The target is a phage tail protein.

Target sequence: MENTETAAQVALLDGNITDAQLKRWKYQYKRVVKLSVEDDDGTTLFAYFRKPTIDIRSAVLQASKMDEFKALEVLFKNCYLGGDTDIEDDDDLRLNITTSFSDFIQPKPVKIEVL

Starting binder sequence: SLKEMAKELQKETLELLEQYKQYFTPEDYEFFKNLINDYHDNGKGDEYTLLRGSIVKAEITVLVLLARMQ

Predicted starting complex, target first:
């Protein structure tokens, strides 16, 4: 008869997400990266990202021609899965973490050897 | 100095754009080349110049990645 569960604290991972939520993202997107940034108070905040989908290239390109900050917003909206909401709400934190994410996803060289 | 850092960022971003030039139409290549030079040549070489330059570099990086995924 325990139908009124206490609002029991579910163990939360970095960024105030649950293990179940992280597992769902990893199943849906294959690769999820965790990034962190410090706010002005020195508190470490976390955000989870997936790799961008190819369908946003035209939107990123057109946004870049209008305003470079807008292009990063397109990237953020496509790739951001969740985490500390302060990152979503703070333009400087959102900008910093998204710029750092873009450095991570840069193309890797392909090595070719003819035998 | 910030000015030296901004000049180095401009050089790095132009090199990145040139390295991956094949992933841009000639028109978009010229657009980004002119954008990079405008932000740095007409900027004060300050923190704002560095911010704008790093954003453009990040955008070029993402555009190359997305083009290679196609």
């Amino acid at each position: 008869m325990e139908n009124t569960e206490t609002a029991a604290q579910v163990a939360l991972l970095d960024g105030n997400i649950t293990d179940a939520q992280l597992k769902r993202w990893k199943y849906q997107y294959k690769r999820v990266v965790k990034l962190s940034v410090e706010d002005d108070d020195g508190t470490t905040l976390f955000a989870y990202f997936r790799k961008p989908t190819i369908d946003i290239r035209s939107a990123v390109l057109q946004a870049s021609k209008m305003d470079e900050f807008k292009a990063l917003e397109v990237l953020f909206k496509n790739c951001y899965l969740g985490g500390d909401t302060d990152i979503e709400d703070d333009d400087d934190l959102r900008l910093n973490i998204t710029t750092s994410f873009s450095d991570f996803i840069q193309p890797k060289p392909v090595k070719i050897e003819v035998l | 100095s910030l000015k030296e850092m901004a000049k180095e960022l401009q050089k790095e971003t132009l090199e990145l754009l040139e390295q991956y030039k094949q992933y841009f139409t000639p028109e978009d290549y010229e657009f980004f080349k002119n954008l990079i030079n405008d932000y740095h040549d007409n900027g004060k070489g300050d923190e704002y110049t560095l911010l704008r330059g790093s954003i453009v570099k990040a955008e070029i990086t993402v555009l190359v990645l997305l083009a290679r995924m196609q």

All structures and binding outcomes described here are computed, and none is measured.

Problem: The starting binder is the first baseline, the design to beat. What does the substitution D28N in its second helix do?

Solution: Computed binding goes down. D28 rests on target L61 and forms a salt bridge with target K65, while the variant has no reliable pose. Asparagine is similar in size but neutral, which suggests that the charge matters.

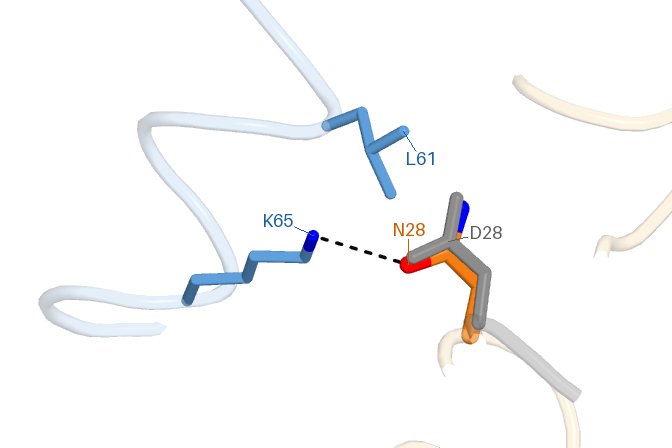
D28N beside target L61 and K65, with the old side chain gray, the new one orange and target residues blue. Only one of the repeated predictions is pictured each time, with dashes for its possible hydrogen bonds; a bond that most other predictions lack is treated as absent in the text.

Problem: How does M69R, near the end of the binder's third helix, fare?

Solution: Predicted binding drops. M69 lies against target I54, and with arginine the binder cannot be placed with confidence. A charged group is probably a poor partner for that nonpolar side chain.

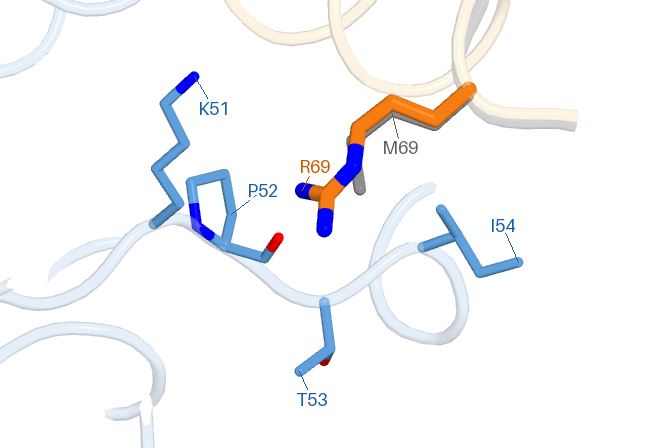
M69R laid onto the baseline pose, near target K51, P52, T53 and I54.

Problem: What follows from A67L in the third helix?

Solution: Computed binding falls. A67 sits against target R57, which also meets binder Y23, L63 and L66. Leucine may crowd this busy spot, though the variant's pose is too uncertain to show it.

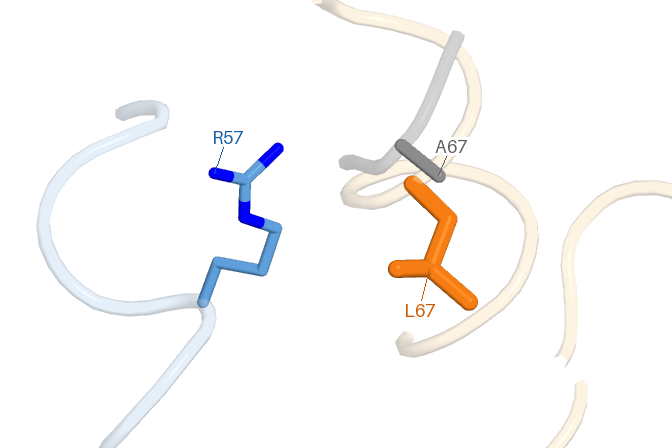
A67L next to target R57.

Problem: What happens when T61Y, V64F and L66Q are made together?

Solution: Modelled binding goes down, and no dependable pose emerges. In the baseline, T61 touches target Q106, V64 touches target P107, and L66 nestles among target P52, I56 and R57. Either the added rings or the loss of a nonpolar leucine could be responsible.

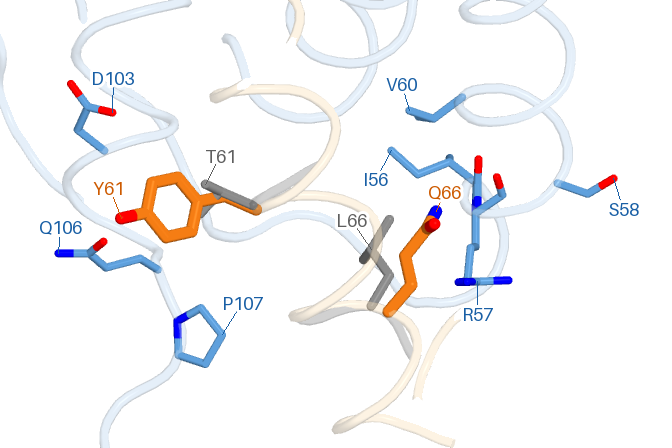
L66Q and T61Y overlaid on the baseline pose, with target residues including I56, R57, Q106 and P107.

Problem: How does the binder respond to E59R, T61Y and R68A?

Solution: Its computed binding decreases. E59 hydrogen-bonds to target S64 and lies against target E68 and A71, while T61 meets target Q106. R68 rests on target P107 and hydrogen-bonds to the backbone of target K108, which an alanine side chain cannot do. The variant's placement is uncertain, and the three effects cannot be separated.

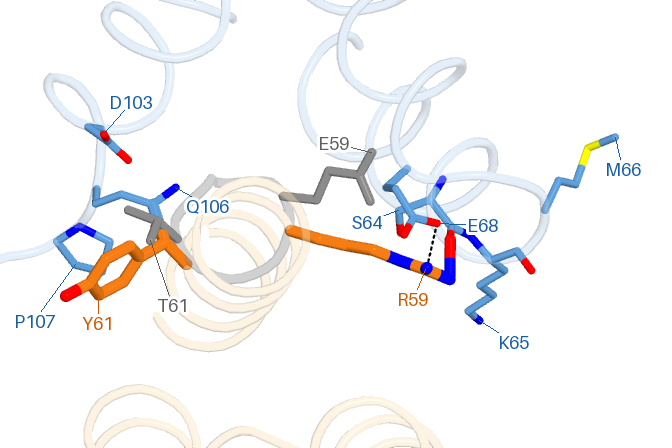
E59R and T61Y, with target residues including S64, E68, Q106 and P107.

Problem: What comes of pairing F32Q in the second helix with L51M in the third?

Solution: Predicted binding goes down, with no trustworthy pose. F32 covers target L61 and S64, and L51 leans on target F69. Trading a ring for a polar amide is the larger chemical change, but this step isolates neither substitution.

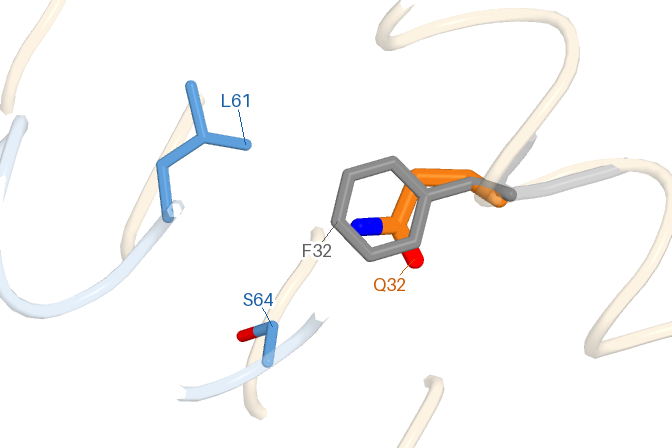
F32Q laid onto the baseline pose beside target L61 and S64.

Problem: What do R52H, T61S and M69W, all in the third helix, do together?

Solution: They lower computed binding. The original residues supply a salt bridge to target E68 and contacts with target Q106 and I54, respectively. Histidine is usually neutral, serine lacks threonine's methyl group and tryptophan is bulky, but without a reliable pose the cause stays open.

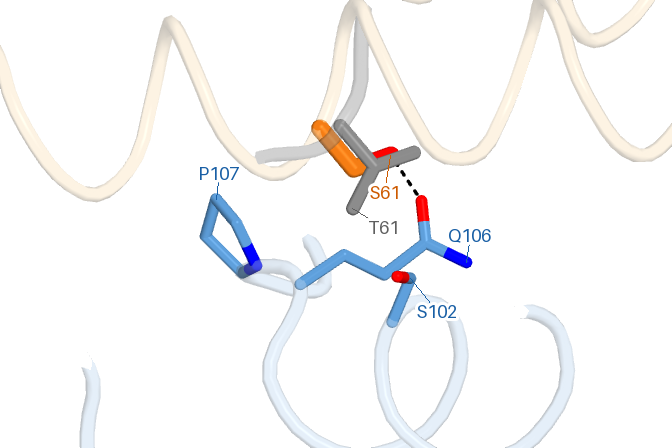
T61S near target S102, Q106 and P107.

Problem: How do F24Q, in a binder loop, and A58L, in the third helix, affect the prediction?

Solution: Computed binding declines. F24 only grazes target R57, and A58 only grazes target T99 and S102, so the old contacts explain little. The new pose is uncertain. Leucine might lack room, or F24 might support the binder's own fold.

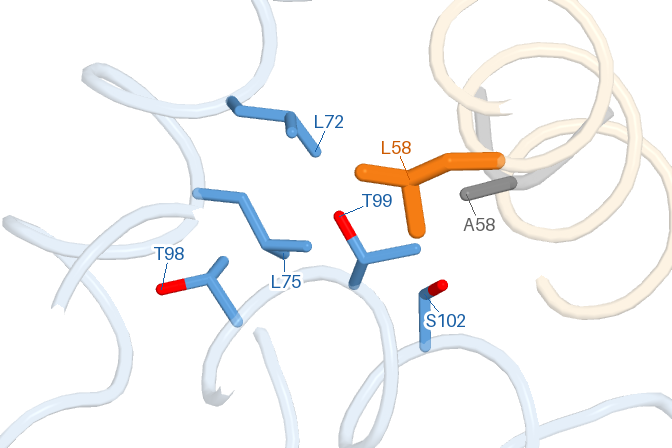
A58L overlaid on the baseline pose among target L72, L75, T98, T99 and S102.

Problem: What is the effect of placing two glutamines in the third helix, L51Q and R68Q?

Solution: Computed binding goes up, and both enter the baseline. Like arginine, Q68 rests on target P107 and hydrogen-bonds to the backbone of target K108, so that job apparently needs no positive charge. Q51 loosens the contact with target F69. Binder T61 gains target P107, while binder Y39 loses its hydrogen bond to target E68 and binder L65 leaves target P52. These mixed shifts do not clearly explain the gain.

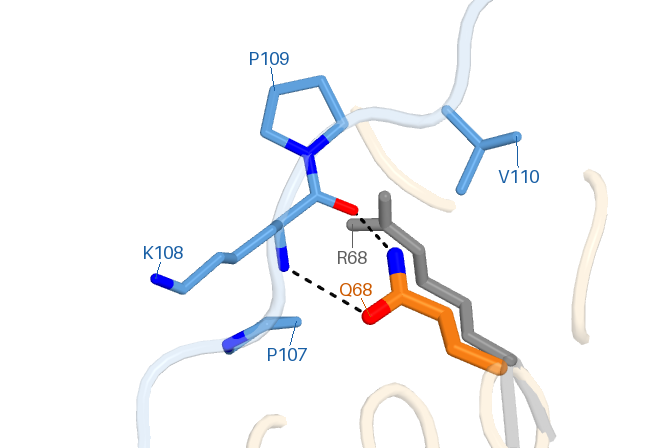
R68Q along target P107, K108, P109 and V110.

Problem: What happens with D28L, F32L and L35P in the second helix?

Solution: Modelled binding falls sharply, and the binder has no convincing pose. D28L removes the charge that pairs with target K65, and F32L removes the ring lying on target L61 and S64. L35 only brushes target E68, but proline lacks a backbone NH and tends to break helices. All three may contribute.

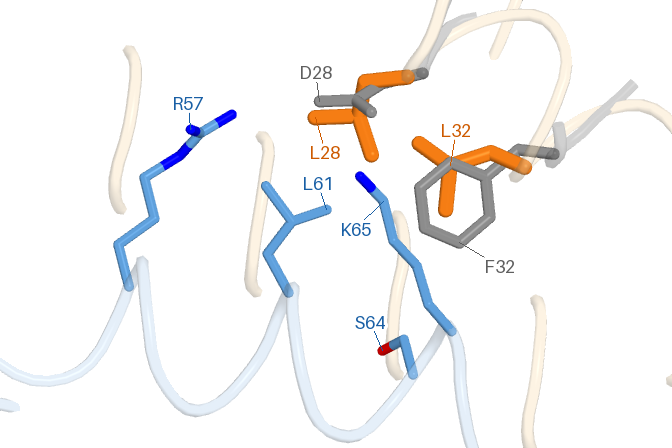
D28L and F32L laid onto the baseline pose, near target R57, L61, S64 and K65.

Problem: What does shortening a third-helix side chain with I55A do?

Solution: Predicted binding rises, and A55 joins the baseline. Alanine still touches target E68, F69 and L72. Binder Y48 now reaches target F69, binder V56 reaches target E68, and binder E59 trades its hydrogen bond with target S64 for simple packing. The smaller side chain plausibly lets the helix settle more snugly, bringing its neighbors into contact.

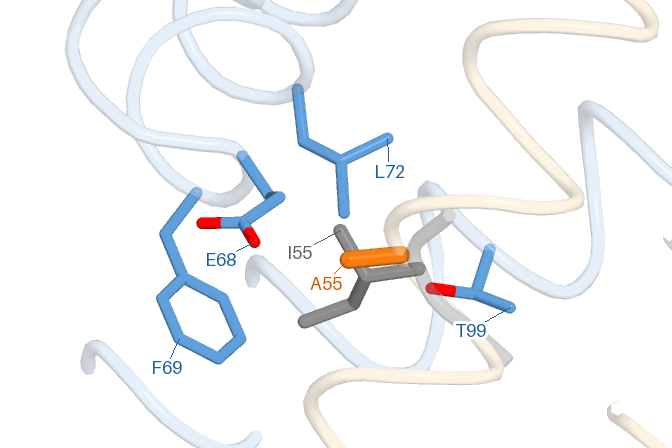
I55A facing target E68, F69, L72 and T99.

Problem: How does the combination of A55S and L63F compare with this baseline?

Solution: Computed binding goes down steeply, leaving no reliable pose. A55 faces target E68, F69 and L72. L63 lies on target V60 and L61 and has a backbone hydrogen bond with target R57. A hydroxyl may be costly in the first, largely nonpolar site, or a ring may not fit the second.

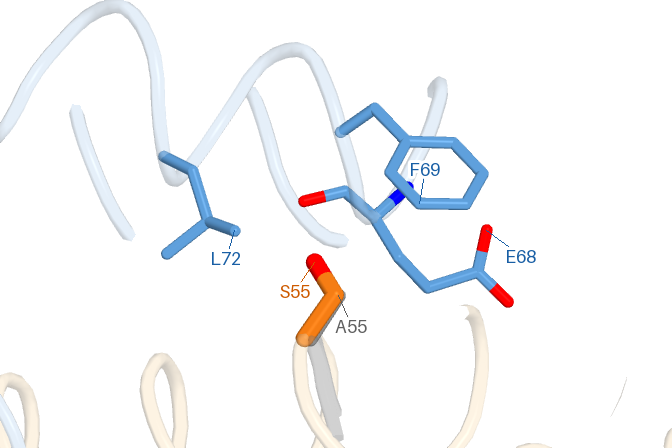
A55S overlaid on the baseline pose beside target E68, F69 and L72.

Problem: What results from Y23T in the first helix, F24I in the adjoining loop and R52A in the third helix?

Solution: Predicted binding suffers a large drop. In the baseline, Y23 has a backbone hydrogen bond with target R57, F24 skims that same residue, and R52 lies against target E68 in a salt bridge. The variant cannot be placed confidently. Smaller side chains in two separate regions may remove too much support at once.

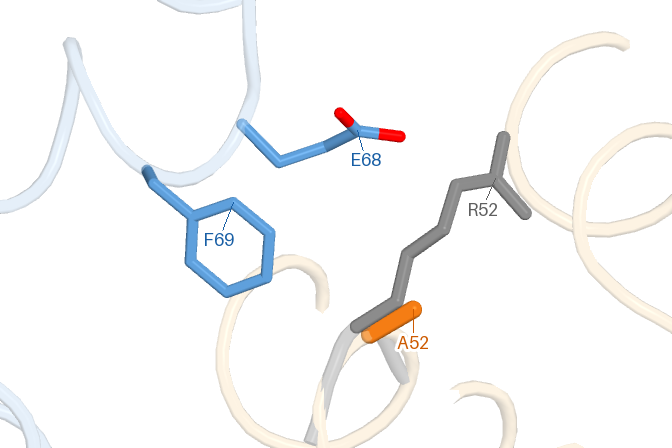
R52A laid onto the baseline pose near target E68 and F69.

Problem: Where does a step with F24Y and A55M lead?

Solution: Computed binding goes down. Y24 makes no lasting target contact, and M55 touches the same target residues as alanine. Binder Y39 gains packing and a hydrogen bond with target E68, and binder A58 gains target T99. However, binder Y48 and Q51 lose target F69, and binder V56 loses target E68. This fits a preference for a small residue at binder position 55, although F24Y may share the blame.

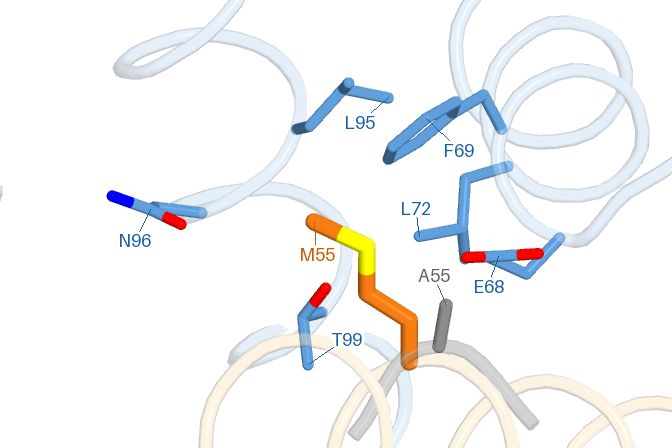
A55M among target residues including E68, F69, L72 and L95.

Problem: What does Q68V do on its own?

Solution: It reduces modelled binding. Valine keeps neither glutamine's contact with target P107 nor its hydrogen bond to the backbone of target K108, probably because it is short and has no polar tip. Elsewhere, binder Y39 gains target E68 and binder L65 gains target P107, while binder Y48, R52 and A55 lose packing against target F69, E68 and L72, respectively.

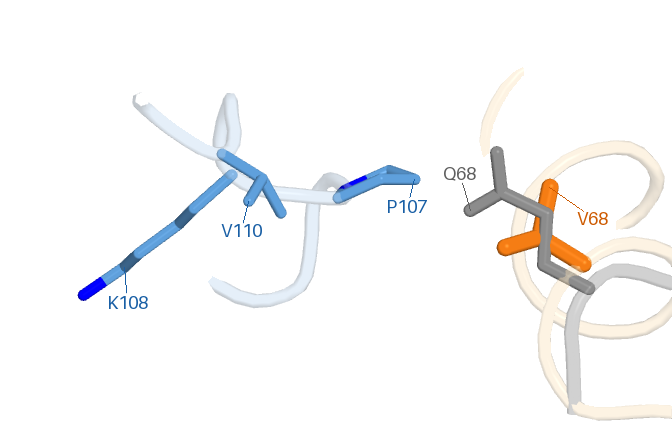
Q68V beside target P107, K108 and V110.

Problem: How do Y23A, F32N and L65M, one in each helix, change things?

Solution: Computed binding weakens, and the binder adopts a different pose. Y23 and L65 meet target R57 and I105 in the baseline, but their replacements hold no stable contact. N32 hydrogen-bonds to the backbone of target A8 and V10, whereas F32 lies on target L61 and S64. New hydrogen bonds alone do not signal a better interface.

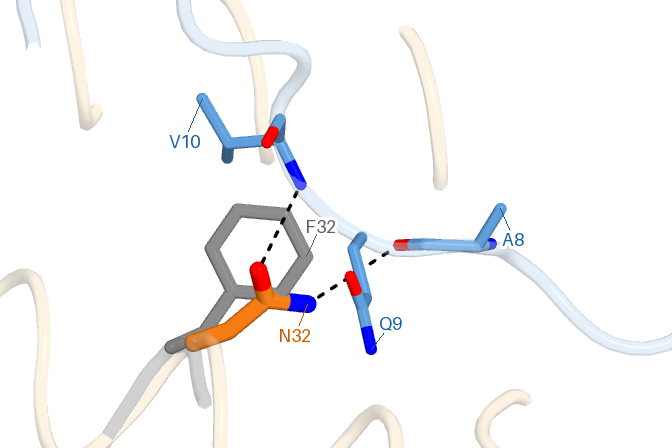
F32N near target A8, Q9 and V10, with the old binder laid onto the new pose.

Problem: What happens when E59I makes a charged third-helix position nonpolar?

Solution: Computed binding goes up, and I59 is carried forward. Isoleucine keeps glutamate's contacts with target S64, E68 and A71, and binder A58 gains target T99. The likely benefit is that a negative charge no longer sits against the negative target E68. Glutamate has also already lost its hydrogen bond to target S64 in this baseline, so little seems to be given up.

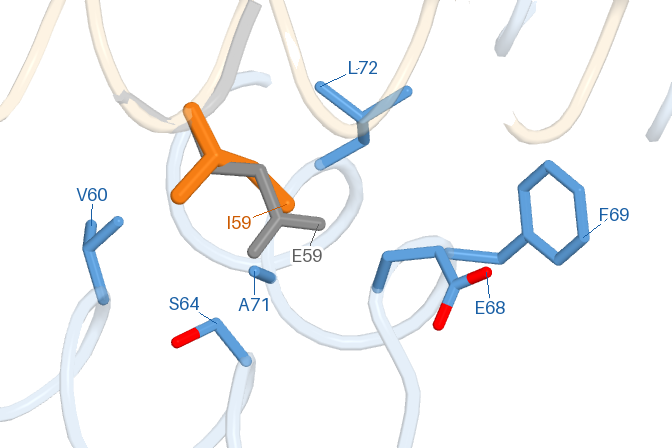
E59I among target residues including S64, E68 and A71.

Problem: What is the joint effect of Q22F, Y39I and R52L?

Solution: Predicted binding increases, and all three pass into the baseline. L52 gives up arginine's salt bridge with target E68 but still lies against that residue and adds target F69, while binder V56 loses target E68. Neither F22 in the first helix nor I39 in the second touches the target consistently. Nonpolar packing by L52 is a plausible explanation, though no variant isolates it.

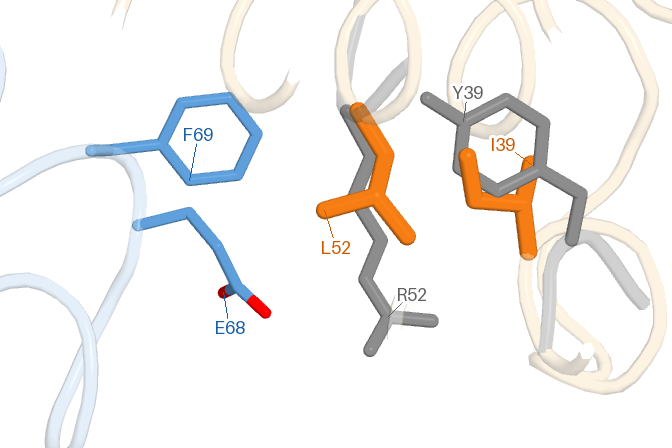
R52L and Y39I, shown with target E68 and F69.

Problem: How do two leucines, Y23L and F32L, perform?

Solution: Computed binding goes down, so the baseline stands. L23 preserves the backbone hydrogen bond with target R57, and binder F22 gains target V110, but L32 loses the hold on target L61 and S64. That points toward a need for phenylalanine's reach, without clearing Y23L.

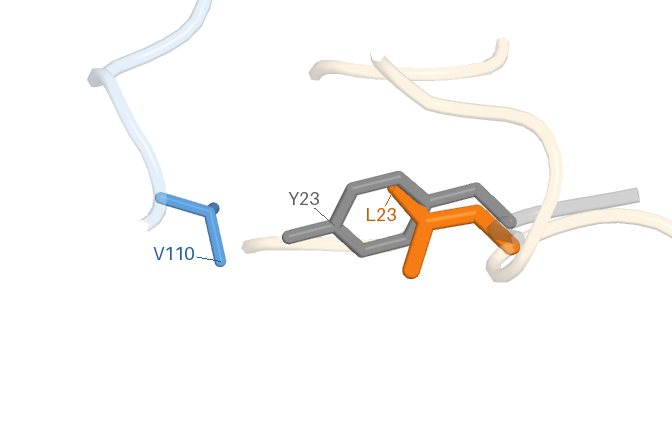
Y23L, shown with target V110.

The best design of the series carries Q22F, Y39I, L51Q, R52L, I55A, E59I and R68Q. Its computed binding is far better than that of the start, and its interface is predicted with confidence.

Final binder sequence: SLKEMAKELQKETLELLEQYKFYFTPEDYEFFKNLINDIHDNGKGDEYTLQLGSAVKAIITVLVLLAQMQ

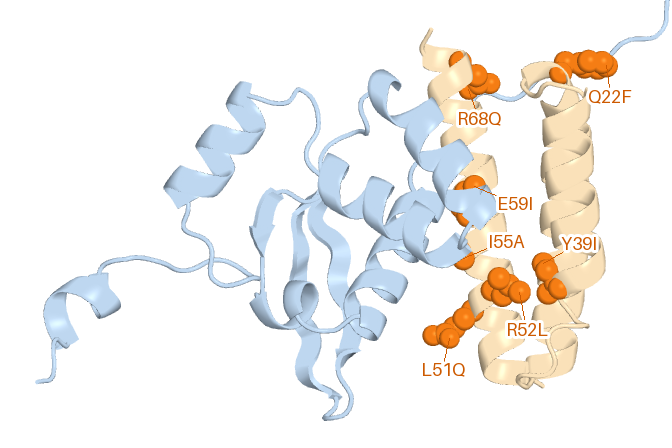
The final complex, with the target pale blue, the binder pale orange and side chains that differ from the start as orange spheres.

The predictions favor a binder whose third helix presents a mostly nonpolar face to this target. Around target E68, F69, A71 and L72, that means an aromatic Y48, a small A55 and aliphatic L52 and I59. Single substitutions support the choices at binder positions 55 and 59 most directly. Further along, binder V62 meets target L75, L63 meets target V60 and L61, L65 meets target I105, L66 meets target P52 and I56, and M69 meets target I54. A small binder A67 suits the space beside target R57.

Polar groups are favored where they have a definite partner: an acid at binder position 28 for target K65, and a long hydrogen-bonding side chain, such as glutamine, at binder position 68 for the backbone of target K108. The binder's aromatic F31 and F32 cover the patch formed by target L61, S64 and K65, while its Y20 and Y23 engage target K108 and R57.

The predictions disfavor neutralizing binder position 28, enlarging 67, or placing valine at 68 or arginine at 69, and they prefer to avoid bulk at 55 and charge at 59. Replacing binder F32, L63 or L66 and putting proline in the second helix also look unfavorable, although that evidence comes only from combined substitutions.